Designing a minibinder for a Cytobacillus M67 family metallopeptidase

A loop tyrosine sits beside a patch of methionine, leucine and valine on our target, an M67 family metallopeptidase from Cytobacillus. We approach this site with a 94-residue minibinder. All structures and binding outcomes here come from computation, and none is measured.

Target sequence: MNEIIKHCREDLPYEACGLLSGQHGRNEMMWKIRSTEKSPTSFAMDMKQVSAALSGMKKLSQTMTGMYHSHPSAPPLPSRDDIMNFHYPAAAYFIISFANRKTSVKCFKIIDHKAFQVKFEVIR

Starting binder sequence: NYEEDKKKDKALLTDLENEKFILDLKLKKIKKKVERGKISKEEGIKQAKKEYKKAKKEMEKIGGKLALGESKKEYKKILQKAKDFFERIVREIQ

In silico complex, binder last:
């Protein structure tokens, strides 16, 4: 978790993003992904880095278990686009917010185009 | 045997999910380019069809390696979800 927050903080004032991988439903590793947008309100993952991360996960016998992105000024809630465009019900979706000069993290599952906030445990 | 086939099919299904994830990201990028006026609606649909055809061919190659009926059933679900998302993106561009 601290590495994810550090990445997101380093990219301020722009949104940052990345992937998570692991085994047995646990988020064990993070993979930083460059956003090809330099925007405080949107992000787009670099496809070369996505492909490299997925290949790296396979080499470690891990699967993608989640993803994250940051909100420099917005609350830690997923956008409508995030909800409508995600189809990975087994994956955890983390939003890191820096709104109100406070770092907050929330985790969601997106099932049938609905977001459900879930409790999360980070294993390092 | 059944356990070997189950293990191999699980890895193949992961490859399928990864192909769909990559396709979905590419389609979202194309839609954003159209929305921002960087490419026309017609060019956006053309690029989306090209990406979908490429990903579908790769997914069908992976699906053809599956041994178990339960895995083939899951493969068909993944392929249908990829088609549904592609069709949604095209409608939203139009």
């Amino acid at each position: 978790m601290n590495e994810i927050i550090k990445h997101c903080r380093e990219d301020l004032p722009y949104e940052a993003c990345g992937l998570l991988s692991g085994q047995h439903g646990r988020n064990e590793m993070m993979w930083k992904i460059r956003s090809t947008e330099k925007s405080p309100t949107s992000f787009a993952m670099d496809m070369k880095q996505v492909s490299a991360a997925l290949s790296g996960m396979k080499k470690l016998s891990q699967t993608m278990t989640g993803m994250y992105h940051s909100h420099p000024s917005a609350p830690p809630l997923p956008s409508r686009d995030d909800i409508m465009n995600f189809h990975y019900p087994a994956a955890a979706y983390f939003i890191i917010s820096f709104a109100n000069r406070k770092t907050s993290v929330k985790c969601f599952k997106i099932i049938d185009h609905k977001a459900f906030q879930v409790k999360f445990e980070v294993i390092r | 045997n059944y356990e070997e086939d189950k293990k191999k099919d699980k890895a193949l299904l992961t490859d399928l999910e990864n192909e769909k994830f990559i396709l979905d990201l590419k389609l979202k990028k194309i839609k954003k380019k159209v929305e921002r006026g960087k490419i026309s609606k017609e060019e956006g649909i053309k690029q989306a069809k090209k990406e979908y055809k490429k990903a579908k061919k790769e997914m069908e190659k992976i699906g053809g390696k599956l041994a178990l009926g339960e895995s083939k059933k899951e493969y068909k679900k993944i392929l249908q979800k990829a088609k549904d998302f592609f069709e949604r993106i095209v409608r939203e561009i139009q």

That tyrosine is the target's Y88. The binder's first helix runs past it and the hydrophobic patch toward target E37, while its third helix meets target M84, N85 and H87. Each trial adds mutations to the current lead, the best design so far, beginning with the starting binder. Mutations always belong to the binder.

Trial 1 combines F21H and R88I. Binder F21 nestles among target L19, V50, M64, M67 and Y88, while R88 hydrogen-bonds to target H113 and the M84 backbone. Modelled in complex, the variant appears to be a far weaker binder. No reliable pose emerges, but polar histidine plausibly suits the hydrophobic patch poorly.

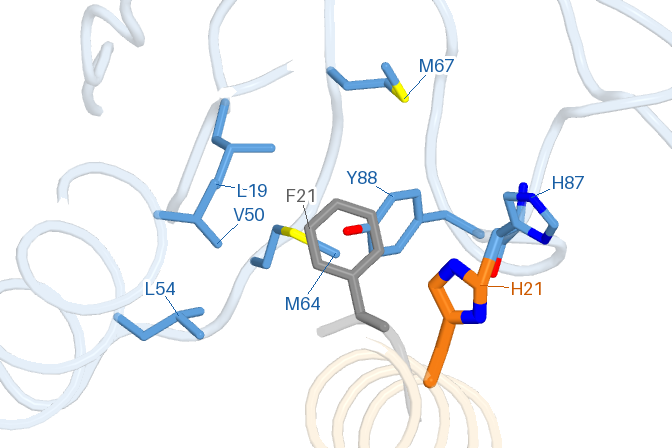
F21H is shown near target L19, V50, M64, M67 and Y88, with the old side chain gray, the new one orange and target residues blue. Here and below, any dashes link polar atoms that lie close in one sampled model; the text counts only contacts that most of the models share.

Trial 2 makes D15N, N18V and R88V. Binder D15 forms a salt bridge with target K58, N18 rests on target L54, and R88 bonds to target M84 and H113. Grafting these onto the current lead loosens its predicted grip. The pose is uncertain, though removing charged side chains that had partners could explain the loss.

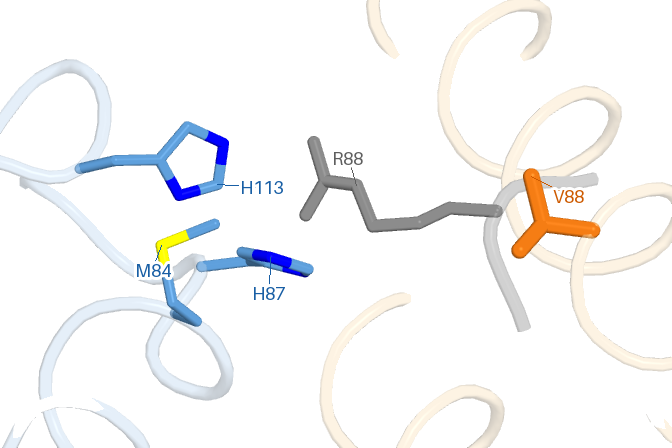
R88V is shown near target M84, H87 and H113.

Trial 3 tests F21Y, D24Q and K32M. Binder F21 occupies the hydrophobic patch, D24 has no stable partner, and K32 engages target E37 and the F43 backbone. Relative to the current lead, the computed association weakens greatly. There is no dependable pose to inspect, but burying tyrosine's hydroxyl among nonpolar groups may be costly.

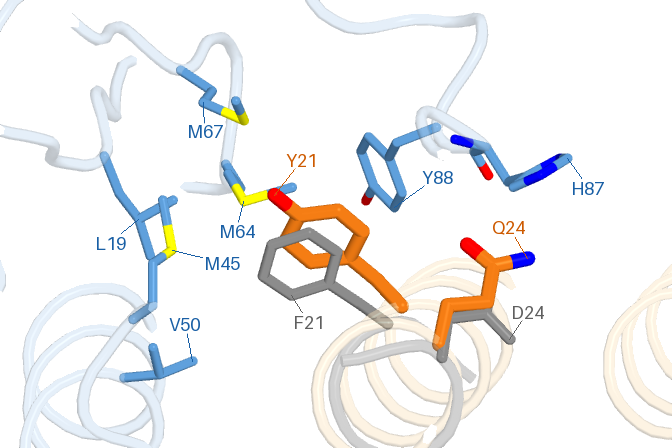
F21Y and D24Q are shown near target V50, M64, M67, H87 and Y88.

Trial 4 brings F21N, K32L and R88Y, changing the residues that meet the target's hydrophobic patch, E37 and M84, respectively. This binder is predicted to underperform the current lead by a wide margin. It cannot be placed with confidence. Small, polar asparagine probably replaces phenylalanine poorly, although the other mutations may contribute.

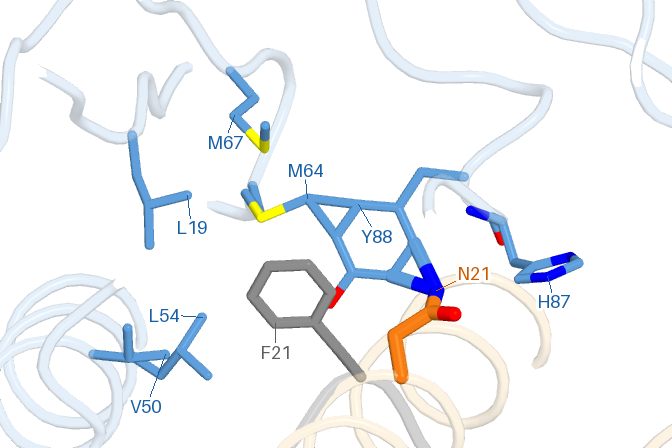
F21N is shown near target L19, V50, M64, M67 and Y88.

Trial 5 introduces I22M, K28R and F85H. Binder I22 lies against target M47 and L54, K28 against target N85, and F85 against target N85 and H87. Predicted affinity is higher, and all three mutations enter the current lead. M22 extends its contacts to target V50 and S51, while H85 stays on target N85. R28 forms a salt bridge with target D81, bonds to the F43 backbone and lies against F43, N85 and F86. Arginine's broad, charged end seems well suited to this mixed surface, but its contribution is not isolated.

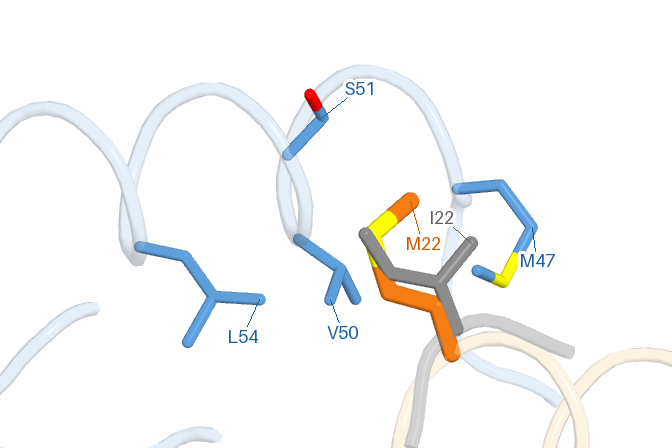
I22M is shown near target M47, V50, S51 and L54.

Trial 6 applies E17A, K31M and R36F. Binder E17 leans on target Y88, K31 has no lasting contact, and R36 pairs with target E37 and bonds to S42. Our calculations indicate that the set disfavors complex formation. A17 and M31 only graze the target, and F36 finds no partner. These changes seem to outweigh a new salt bridge between binder E92 and target R80.

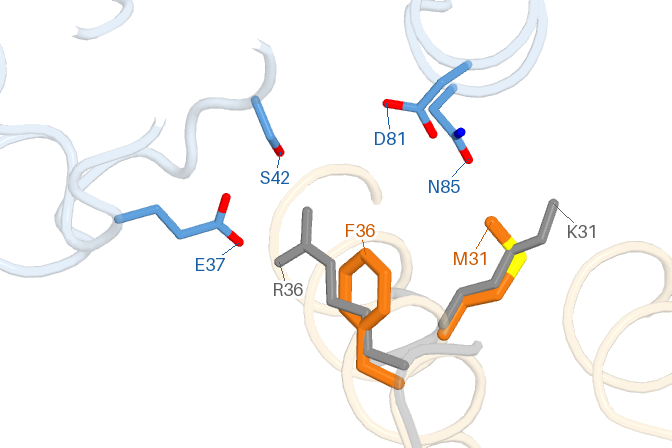
R36F and K31M are shown near target E37, S42, D81 and N85.

Trial 7 combines K20L, K29P and H85S. Binder K20 brushes target H87, K29 touches target A44 and M47 and bonds to the M45 backbone, and H85 meets target N85. The modelled variant seems a weaker binder. L20 still brushes target H87, S85 bonds to it, and P29 hardly reaches target A44. Proline may also distort the main binding helix.

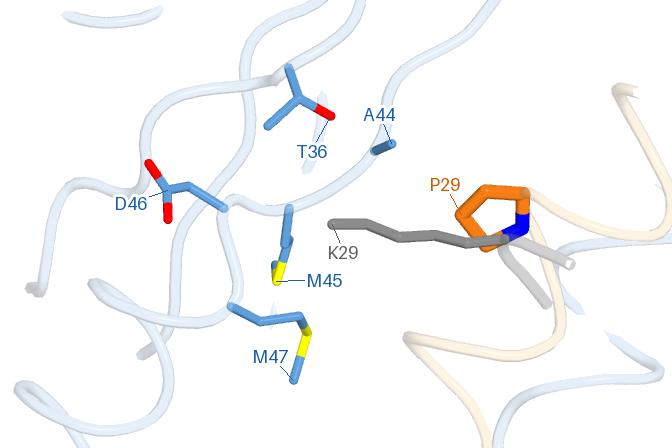
K29P is shown near target A44, M45 and M47.

Trial 8 makes M22K, R28G and H85Y. Binder M22 covers target M47, V50, S51 and L54, R28 spans target F43 and D81, and H85 touches target N85. Adding these mutations loosens the computed grip. K22 keeps only target M47 and L54, G28 loses contact, and Y85 bonds to target N85. Reduced packing and the missing salt bridge are plausible causes.

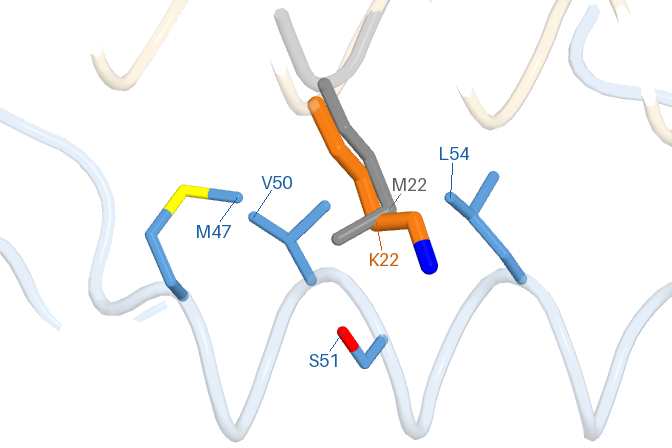
M22K is shown near target M47, V50, S51 and L54.

Trial 9 pairs F21V with R28A. Binder F21 contacts target L19, V50, M64 and M67, and R28 pairs with target D81. The predicted association is weaker than the current lead's. V21 touches target L54, M64 and Y88, while A28 retains only target N85. Both replacements are probably too short to reach all the former partners.

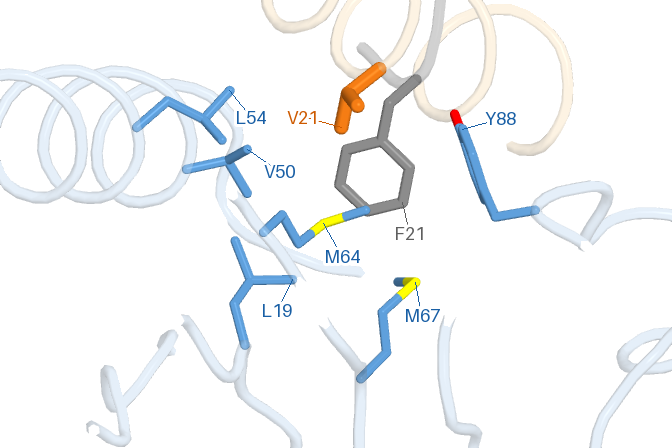
F21V is shown near target L19, V50, L54, M64, M67 and Y88.

Trial 10 tests D15I and K32G. Binder D15 pairs with target K58, and K32 bonds to target S42 and the F43 backbone. This binder is expected to bind less well than the current lead. Neither new residue holds a contact, and binder K29 and R36 lose hydrogen bonds too. Glycine's flexibility may unsettle the surrounding helix.

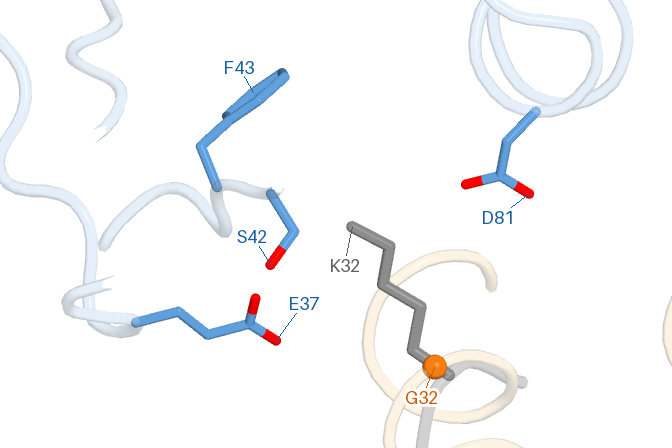
K32G is shown near target E37, S42, F43 and D81.

Trial 11 brings F21I and R36Y. Binder F21 sits in the hydrophobic patch, and R36 engages target E37 and S42. Computed affinity is lower. Like valine, I21 meets target L54, M64 and Y88 but misses L19, V50 and M67, suggesting that shape matters alongside hydrophobicity. Y36 bonds to target S42 but cannot supply the salt bridge.

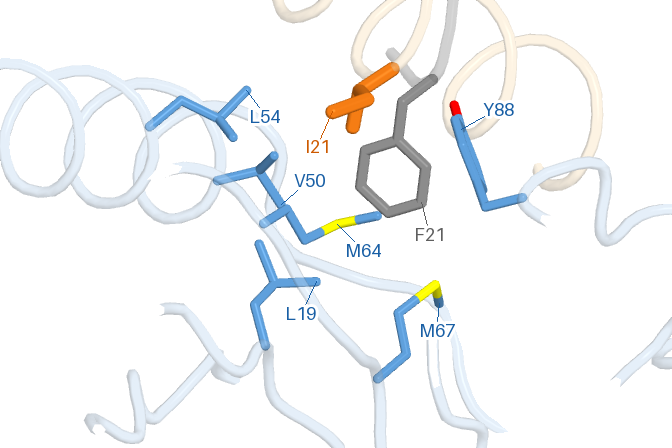
F21I is shown near target L19, V50, L54, M64, M67 and Y88.

Trial 12 applies R28G and H85Y, replacing the arginine between target F43 and D81 and the histidine on target N85. The calculations indicate that this disfavors the complex. G28 has no stable contact, and Y85 rests on target H87. Trial 8 therefore did not need M22K to fall behind. Losing arginine is a likely cause, though the tyrosine could share responsibility.

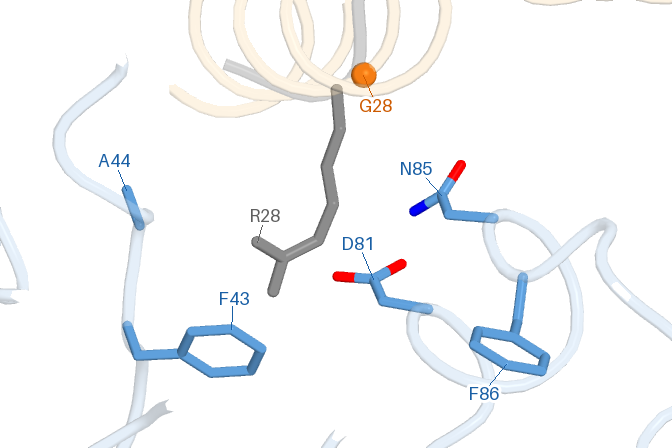
R28G is shown near target F43, D81, N85 and F86.

Trial 13 introduces N18H, R28Q and K31Y. Binder N18 touches target L54, R28 pairs with target D81, and K31 lacks a regular partner. In the model, the variant appears to bind more weakly. H18 adds target K58 and Y31 reaches target M84, but Q28 keeps only target N85. Binder E35 also sits near target D81, so repulsion may compound the loss of positive charge.

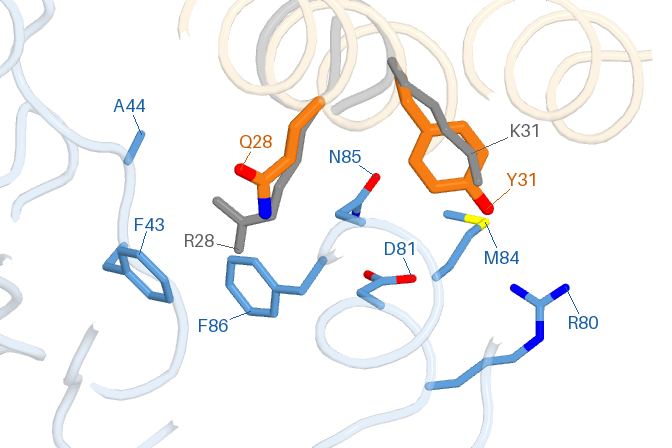
R28Q and K31Y are shown near target F43, D81, M84 and N85.

Trial 14 combines T14N and D24F. Binder T14 rests on target T63, and D24 only skims target N85. Grafting on this pair greatly improves the predicted grip, and both mutations join the current lead. N14 keeps its contact and hydrogen-bonds to target Y88, as binder N18 now does. F24 lies against target H87, which also gains a bond from binder K20 and packing from binder K81. Fuller engagement of this loop likely explains the gain, without singling out either mutation.

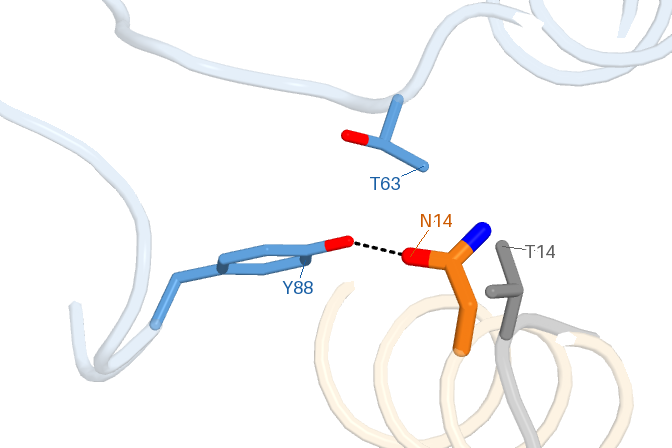
T14N is shown near target T63 and Y88.

Trial 15 makes F24Q, R28Y and R36K. Binder F24 touches target H87, R28 pairs with target D81, and R36 engages target E37 and S42. Relative to the current lead, the modelled association weakens. Q24 bonds to the target's H87 backbone, Y28 bonds to target D81, and K36 keeps only target E37. A neutral hydroxyl may be a poor substitute for arginine's charge.

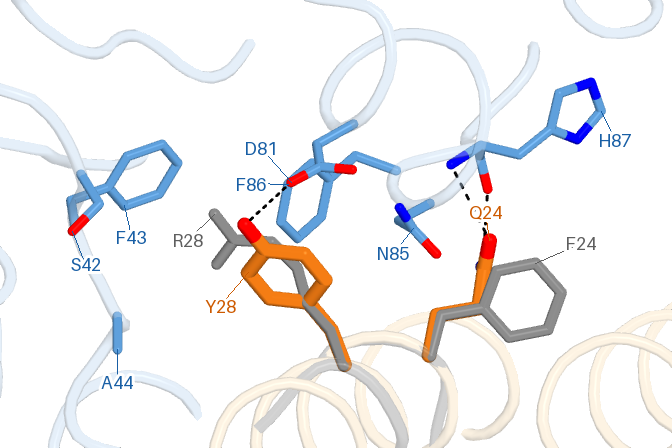
R28Y and F24Q are shown near target D81, N85, F86 and H87.

Trial 16 tests L25W, R28I and K29V. Binder L25 contacts target M45, M47, V50 and F86, R28 pairs with target D81, and K29 bonds to the target's M45 backbone. This design falls far short of the current lead in predicted binding. W25 meets target F43, M45, M47 and M67, I28 keeps only target N85, and V29 grazes target A44. The new packing apparently cannot repay the lost polar interactions.

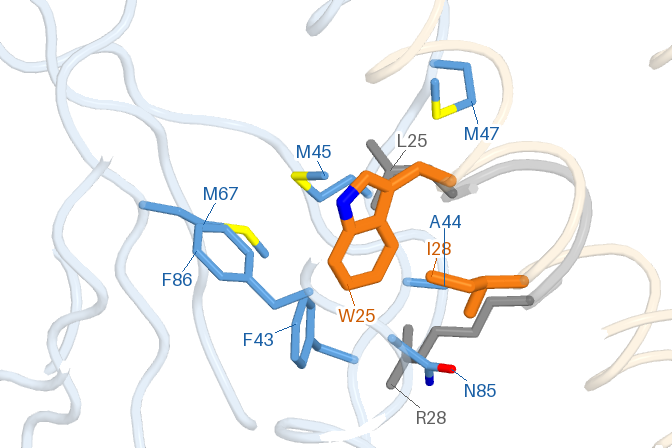
L25W and R28I are shown near target F43, M45, M47, M67 and N85.

Trial 17 applies K26Q, R88H and I89L. Binder K26 lies on target M47, R88 bonds to the target's M84 backbone, and I89 brushes target N85. Expected affinity is lower. Q26 preserves its contact, but H88 scarcely reaches target M84 and L89 has no lasting partner. Histidine may be too short to maintain the backbone bond.

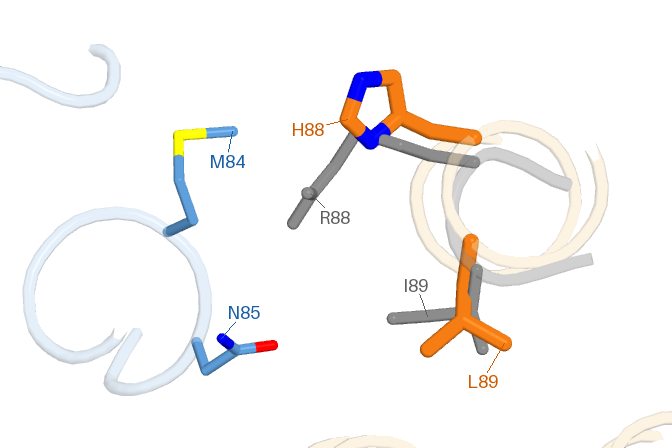
R88H and I89L are shown near target M84 and N85.

Trial 18 brings L25Q, K29I and K65G. Binder L25 touches target M45, M47, V50 and F86, K29 meets target A44 and the M45 backbone, and K65, in the second helix, has no stable target contact. Our calculations indicate that the set favors complex formation, so all three are kept. Q25 bonds to the target's N85 backbone, both Q25 and I29 rest on target M47, and G65 remains unengaged. Binder F21 gains packing against target V50 and F86, yet the backbone bonds made from binder positions 28 and 29 disappear. These mixed contacts do not clearly explain the gain.

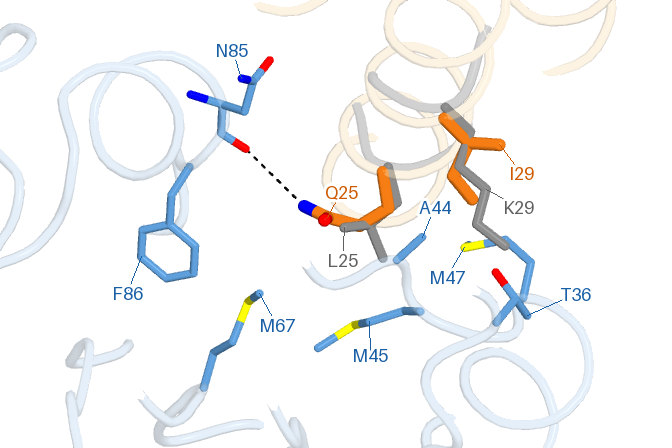
L25Q and K29I are shown near target M45, M47, N85 and F86.

This design is the best overall and is predicted to bind far better than the start. It carries T14N, I22M, D24F, L25Q, K28R, K29I, K65G and F85H, and its interface is modelled with confidence.

Final binder sequence: NYEEDKKKDKALLNDLENEKFMLFQKLRIIKKKVERGKISKEEGIKQAKKEYKKAKKEMEKIGGGLALGESKKEYKKILQKAKDHFERIVREIQ

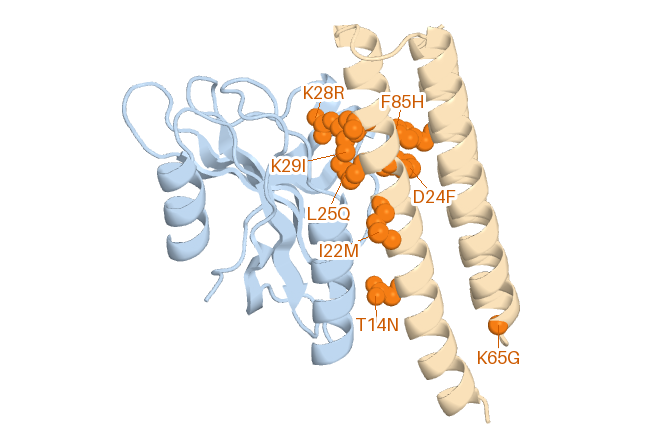
The final complex is shown with the target pale blue, the binder pale orange and side chains that differ from the start as orange spheres.

For this target, the predictions favor a helix with a hydrophobic center and well-placed polar groups on either side. Because mutations always come in groups here, each positional preference is an inference. Binder position 21 favors phenylalanine against target L19, V50, M64 and M67, with methionine at 22 covering target M47, S51 and L54. The target's H87 and Y88 loop is best served by binder asparagines at 14 and 18, lysine at 20 and an aromatic ring at 24. Binder position 28 favors arginine, which pairs with target D81 and D82 in the final model. Glutamine at 25 and isoleucine at 29 are accommodated together beside target M47.

Around the edges, the predictions favor keeping binder D15 opposite target K58, along with long, positive side chains: K32 for target S42 and F43, R36 for target E37, and R88 for the target's M84 backbone. They disfavor designs that put polar or beta-branched residues at 21, remove the charge at 28, strip away those edge interactions, or place glycine or proline in the contacting stretch of the first helix.